The binder covers a surface of the Halomonas DUF4258 domain-containing protein where positively charged helical residues, a partly hydrophobic stretch of strands and a loop rich in histidine and aromatic residues come together. It is a 92-residue minibinder that meets this surface mainly through helices 2 and 4.

Target sequence: MHSHRFKVNIHITRHARERMATRNITENELLELVEQGTVKYKDATRFWIARYFENRQDNLLSIAAVLEDKIVVKTVMHHFEWEDK

Starting binder sequence: SLDAYYAAFAGSSDEWFRTVLLMDVTSTLADKILAVIRKKGAKAVSEKDVRRLKRYLRDLGRLDAGPSASLVEAQQRFVRKLLRRLDRAKAQ

All structures and effects on binding come from computational prediction, not from laboratory measurement. Each variant is made from and compared with the reference, meaning the best design so far, and all mutations are in the binder.

## Variant 1: D14R

Variant D14R is predicted to be strongly affinity-lowering. Asp14, in a binder loop, forms a salt bridge with target Arg46, so arginine probably replaces attraction with repulsion. The variant cannot be placed reliably on the target, and its own contacts are unknown.

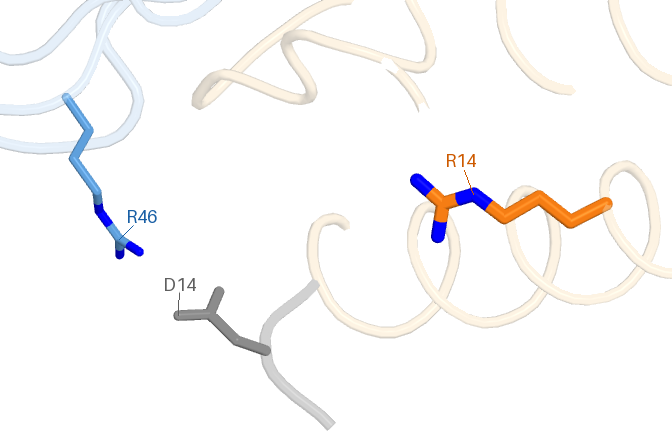
D14R laid onto the earlier design's pose near target Arg46, with the old side chain gray, the new one orange and the target blue. In every panel, a dashed line is a polar contact in that particular model; the text follows the consensus of the predictions, so the two can differ.

## Variant 2: D31E

D31E weakens predicted binding to the target. Asp31 in binder helix 2 pairs with target Arg23 and hydrogen-bonds to His78 and His79. Glutamate keeps the salt bridge but loses both hydrogen bonds, suggesting that its extra carbon carries the carboxylate out of position.

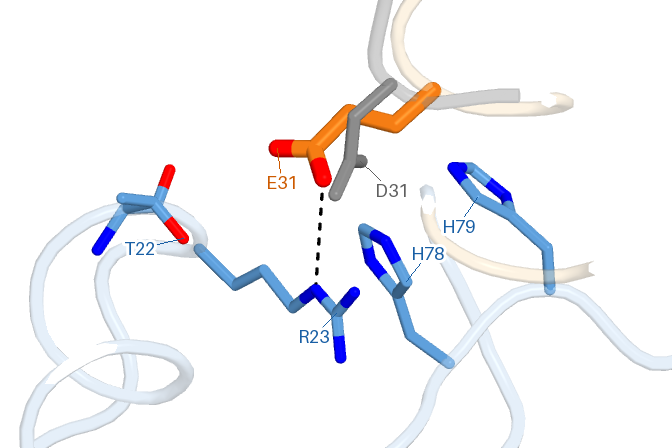
D31E with target Thr22, Arg23, His78 and His79.

## Variant 3: A74E

In the A74E variant, modelled recognition of the target is poorer than in the reference. Ala74 in binder helix 4 rests against target Phe80 and Trp82 and shares a backbone hydrogen bond with Glu81. Glutamate only grazes target Leu60, and binder Arg77 also loses its hold on Glu81. A larger, charged side chain seems to prevent close approach to this loop.

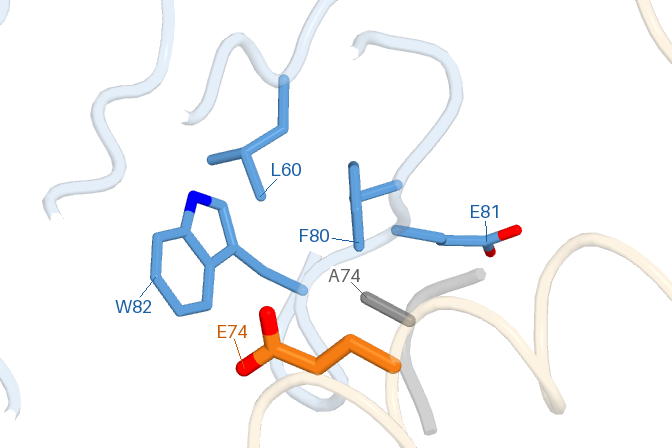
A74E with target Leu60, Phe80, Glu81 and Trp82.

## Variant 4: D24S

With D24S, the binder is expected to bind the target less readily. Asp24 in binder helix 2 forms salt bridges with target Arg19 and Arg23 and hydrogen bonds with His15 and Thr75. Serine, short and neutral, makes only faint contact with His15, Thr75 and Met77, which likely explains the decline.

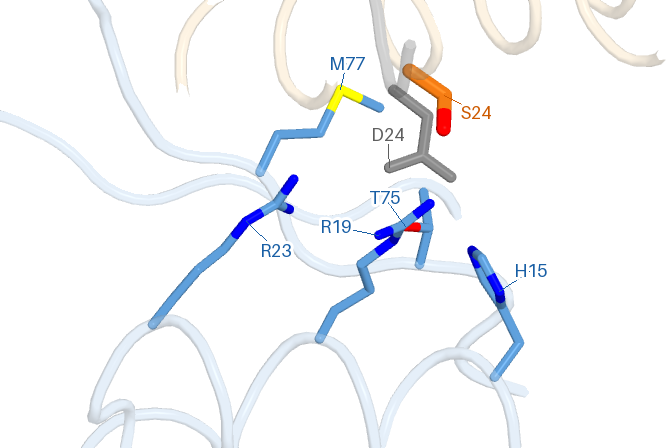
D24S with target His15, Arg19, Arg23, Thr75 and Met77.

## Variant 5: D24T

Computed affinity for the target decreases sharply following D24T. Threonine also gives up the salt bridges and hydrogen bonds of binder Asp24, merely brushing the target. Its branched side chain may suit the helix poorly, but the contacts do not show why it fares worse than serine.

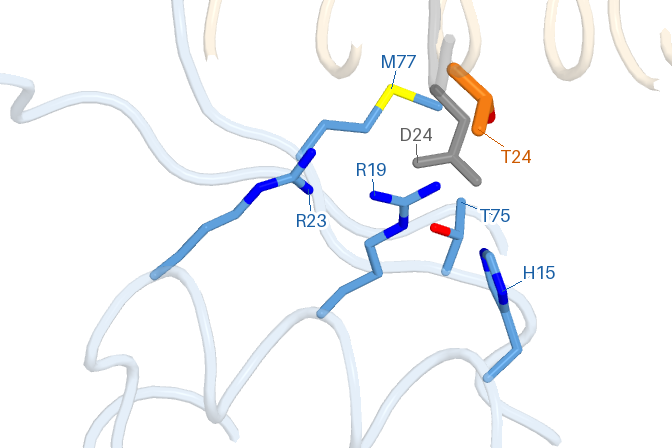
D24T with target His15, Arg19, Arg23, Thr75 and Met77.

## Variant 6: S68A

The predicted outcome of S68A is a more stable complex with the target. Both serine and alanine at this helix 4 position lie against target Trp48, and binder Pro67 gains contact with target Lys40. Alanine plausibly helps by favoring the helix and presenting a nonpolar surface to the indole ring. S68A is carried forward.

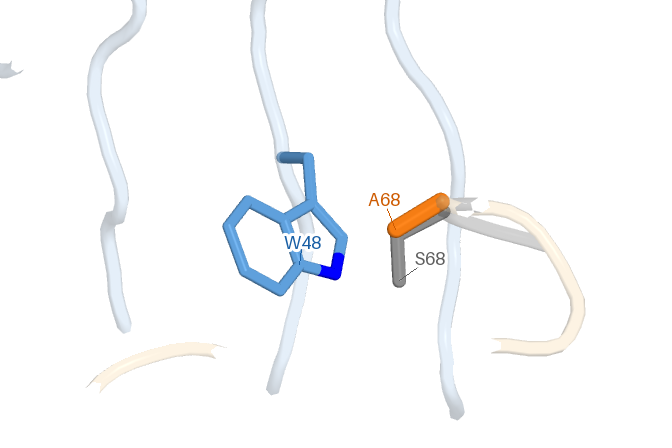
S68A with target Trp48.

## Variant 7: W16M

Variant W16M is predicted to be affinity-lowering. Trp16 in binder helix 2 sits against target Lys42, Arg46 and Trp48. Methionine keeps these partners and adds Phe47, so lost partners do not explain the result. A flexible chain may simply fill the site less well than a broad, rigid ring.

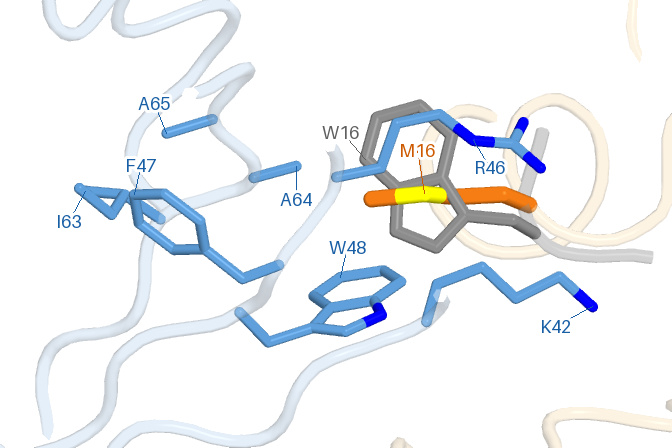
W16M with target Lys42, Arg46, Phe47 and Trp48.

## Variant 8: W16I

W16I greatly weakens modelled binding to the target. Isoleucine still reaches target Lys42 and Arg46 but no longer Trp48, and packing elsewhere against target Lys40, Ala50 and Thr75 is lost. Together with the methionine variant, this suggests that the site needs both reach and a broad surface.

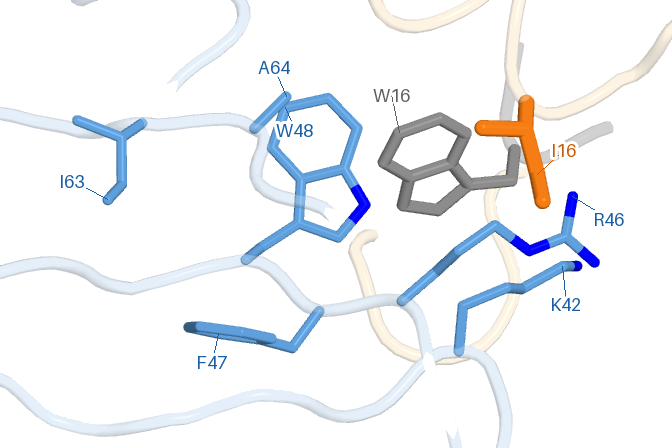
W16I with target Lys42, Arg46, Phe47 and Trp48.

## Variant 9: A30H

In the A30H variant, predicted recognition of the target falls below that of the reference. Ala30 in binder helix 2 touches target His79, whereas histidine finds no lasting partner. Hydrogen bonds from binder Thr28 to target Arg23 and from binder Asp31 to target His79 also disappear, so the bulkier ring may disturb its neighbors.

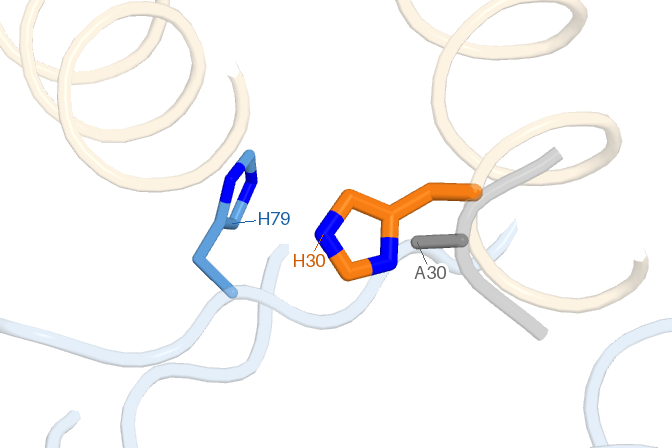
A30H with target His79.

## Variant 10: D24S

With D24S, now alongside S68A, the binder is expected to bind the target far less readily. In this reference, binder Asp24 pairs with target Arg19 and hydrogen-bonds to His15 and Thr75. Serine again keeps none of these bonds, and helix 4 also loses its packing against target Trp82, which may add to the penalty.

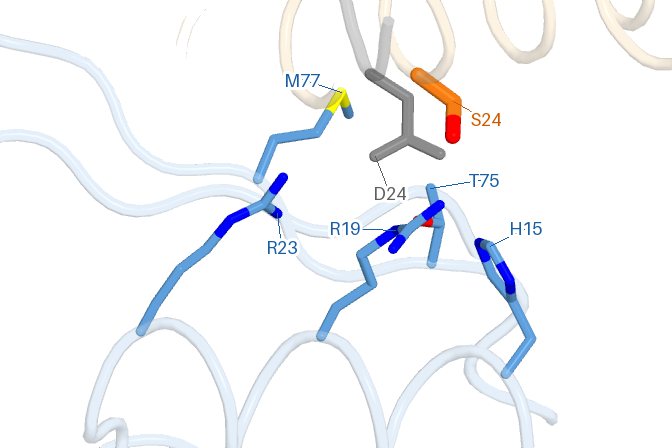
D24S with target His15, Arg19, Arg23, Thr75 and Met77.

## Variant 11: Y5E

Computed affinity for the target increases following Y5E. Tyr5 in binder helix 1 leans on target His15 and hydrogen-bonds to it. Glutamate exchanges these contacts for a salt bridge with target Arg19, apparently a better match for this positively charged patch. Y5E joins S68A in the reference.

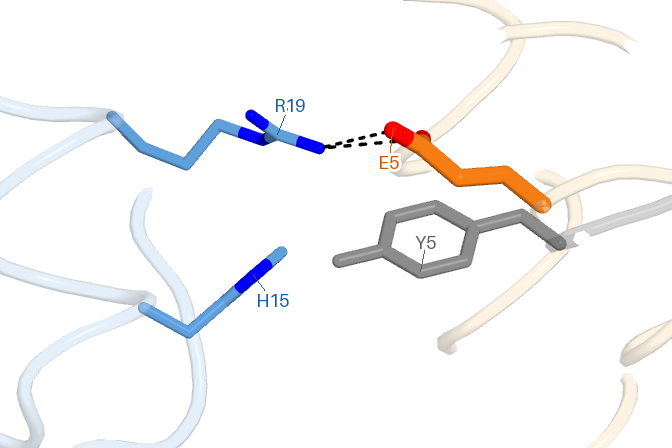
Y5E with target His15 and Arg19.

## Variant 12: D24Q

The predicted outcome of D24Q is a much less stable complex. Glutamine preserves the hydrogen bonds to target His15 and Thr75 but loses the salt bridges to Arg19 and Arg23, and neighboring hydrogen bonds rearrange. Hydrogen bonding alone therefore seems unable to replace the charge of aspartate.

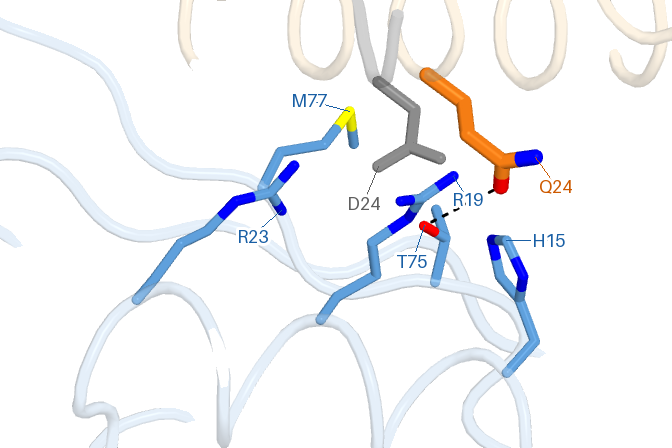
D24Q with target His15, Arg19, Arg23, Thr75 and Met77.

## Variant 13: D24K

Variant D24K is modelled as strongly affinity-lowering. Lysine retains a hydrogen bond to target His15 but loses the bonds to Thr75, Arg19 and Arg23. It also brings a positive charge near those arginines, where repulsion is likely.

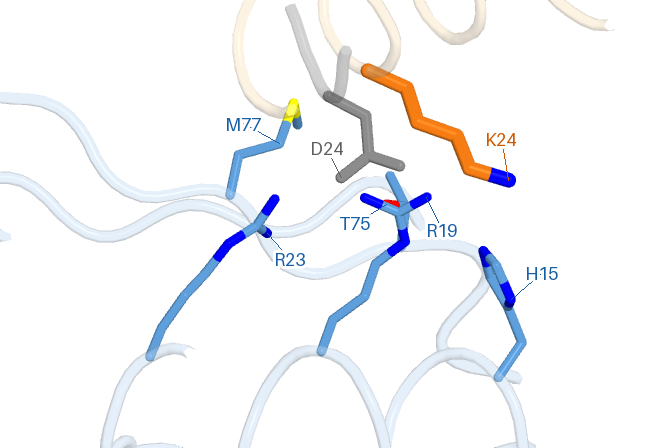
D24K with target His15, Arg19, Arg23, Thr75 and Met77.

## Variant 14: D31Q

D31Q weakens predicted binding to the target. Glutamine lies against target Arg23 and His78 and hydrogen-bonds to the backbone of Thr22, but the salt bridge and both histidine hydrogen bonds are gone. Since glutamate also falls short while keeping the charge, the shorter reach of aspartate appears to matter.

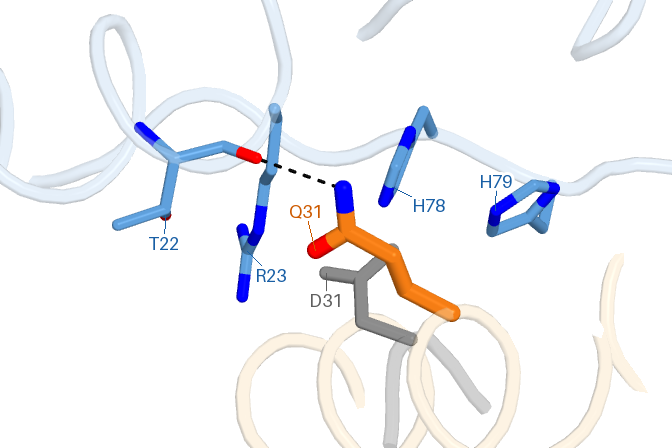
D31Q with target Thr22, Arg23, His78 and His79.

## Variant 15: S27V

In the S27V variant, modelled recognition of the target is improved over the reference. Ser27 in binder helix 2 hydrogen-bonds to the backbone of target His78, while valine instead nestles against Arg23 and Met77. This nonpolar packing seems to outweigh the loss of that bond, of the salt bridge from binder Asp31 to target Arg23, and of contact between binder Ala30 and target His79. S27V is carried forward.

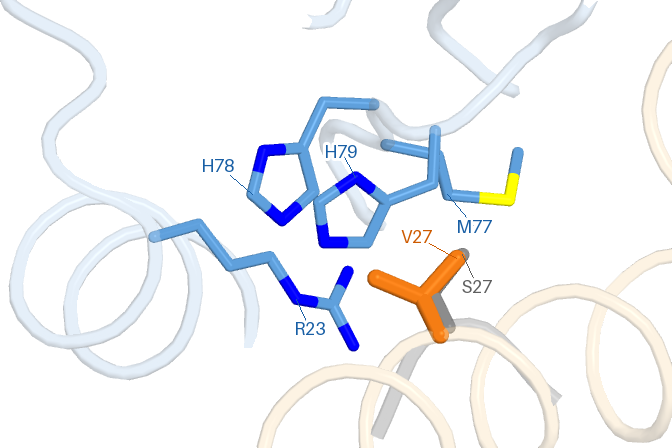
S27V with target Arg23, Met77, His78 and His79.

## Variant 16: S70E

With S70E, the binder is expected to bind the target about as before. Ser70 in binder helix 4 scarcely reaches target Lys40, and glutamate forms a salt bridge with it. The cost of ordering and partly desolvating two flexible side chains may cancel the gain. The mutation is not retained.

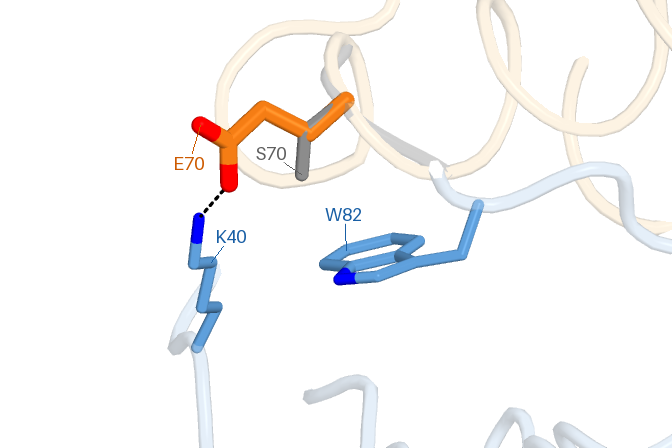
S70E with target Lys40 and Trp82.

## Variant 17: L86I

Computed affinity for the target is roughly maintained following L86I. Neither leucine nor isoleucine at this helix 4 position makes persistent contact with the target, consistent with a conservative change outside the interface. The reference keeps leucine.

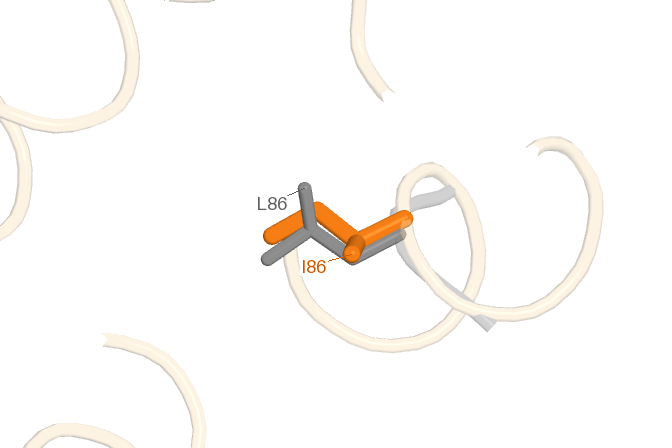
L86I, with no target residue close enough to be drawn.

## Variant 18: V20M

The predicted outcome of V20M is a complex of about the same stability. Val20 in binder helix 2 contacts target Trp48 and Ala64, and methionine extends this packing to Lys74 and Thr75. Valine may already cover the useful hydrophobic surface, and it stays in the reference.

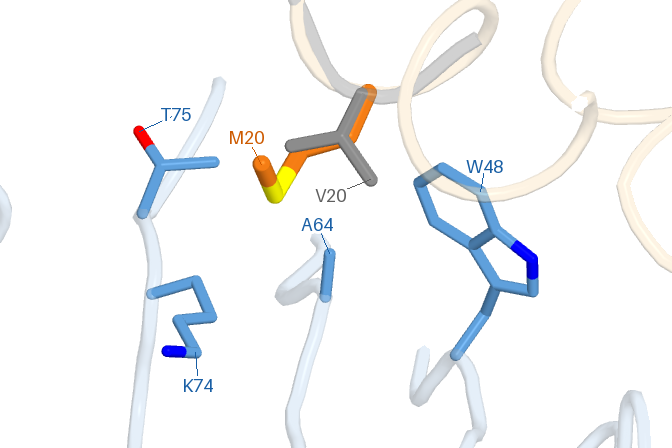
V20M with target Trp48, Ala64, Lys74 and Thr75.

## The resulting design

The best design combines Y5E, S27V and S68A. It is predicted to bind far better than the starting design, and its interface is modelled with confidence.

Final binder sequence: SLDAEYAAFAGSSDEWFRTVLLMDVTVTLADKILAVIRKKGAKAVSEKDVRRLKRYLRDLGRLDAGPAASLVEAQQRFVRKLLRRLDRAKAQ

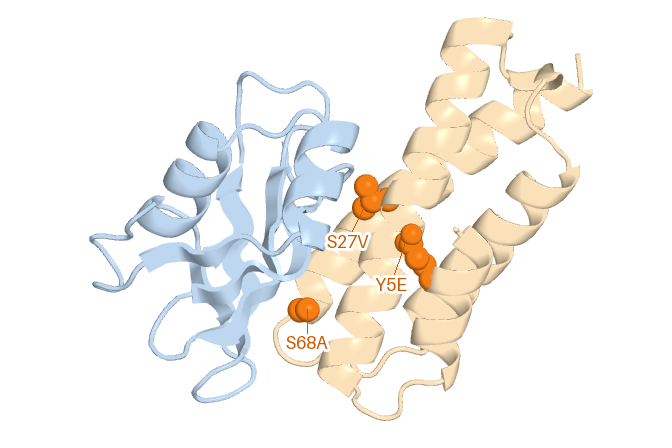
The whole final complex, with the target pale blue, the binder pale orange and the side chains changed by Y5E, S27V and S68A as orange spheres.

## What the target favors

The predictions favor acidic binder residues opposite the target's arginines. Binder Asp24 is the clearest case: it links target His15, Arg19, Arg23 and Thr75, and every replacement tried lowers predicted binding. Binder Asp14 pairs with target Arg46, and binder Glu5 with target Arg19. At binder position 31, aspartate is preferred to longer side chains and hydrogen-bonds to target His78 and His79.

Around target Trp48, the predictions favor nonpolar packing, with a large aromatic ring at binder position 16, alanine at 68, and either valine or methionine at 20. Valine at binder position 27 suits target Met77 and Arg23, while alanine is preferred at positions 30 and 74, near the target loop from His78 to Glu83.

Extra contacts alone, as at binder positions 20 and 70, need not improve predicted affinity. The changes to avoid are a positive charge at 14 or 24, a neutral residue at 24, a longer side chain at 31, an aliphatic replacement for Trp16, and added bulk at 30 or 74.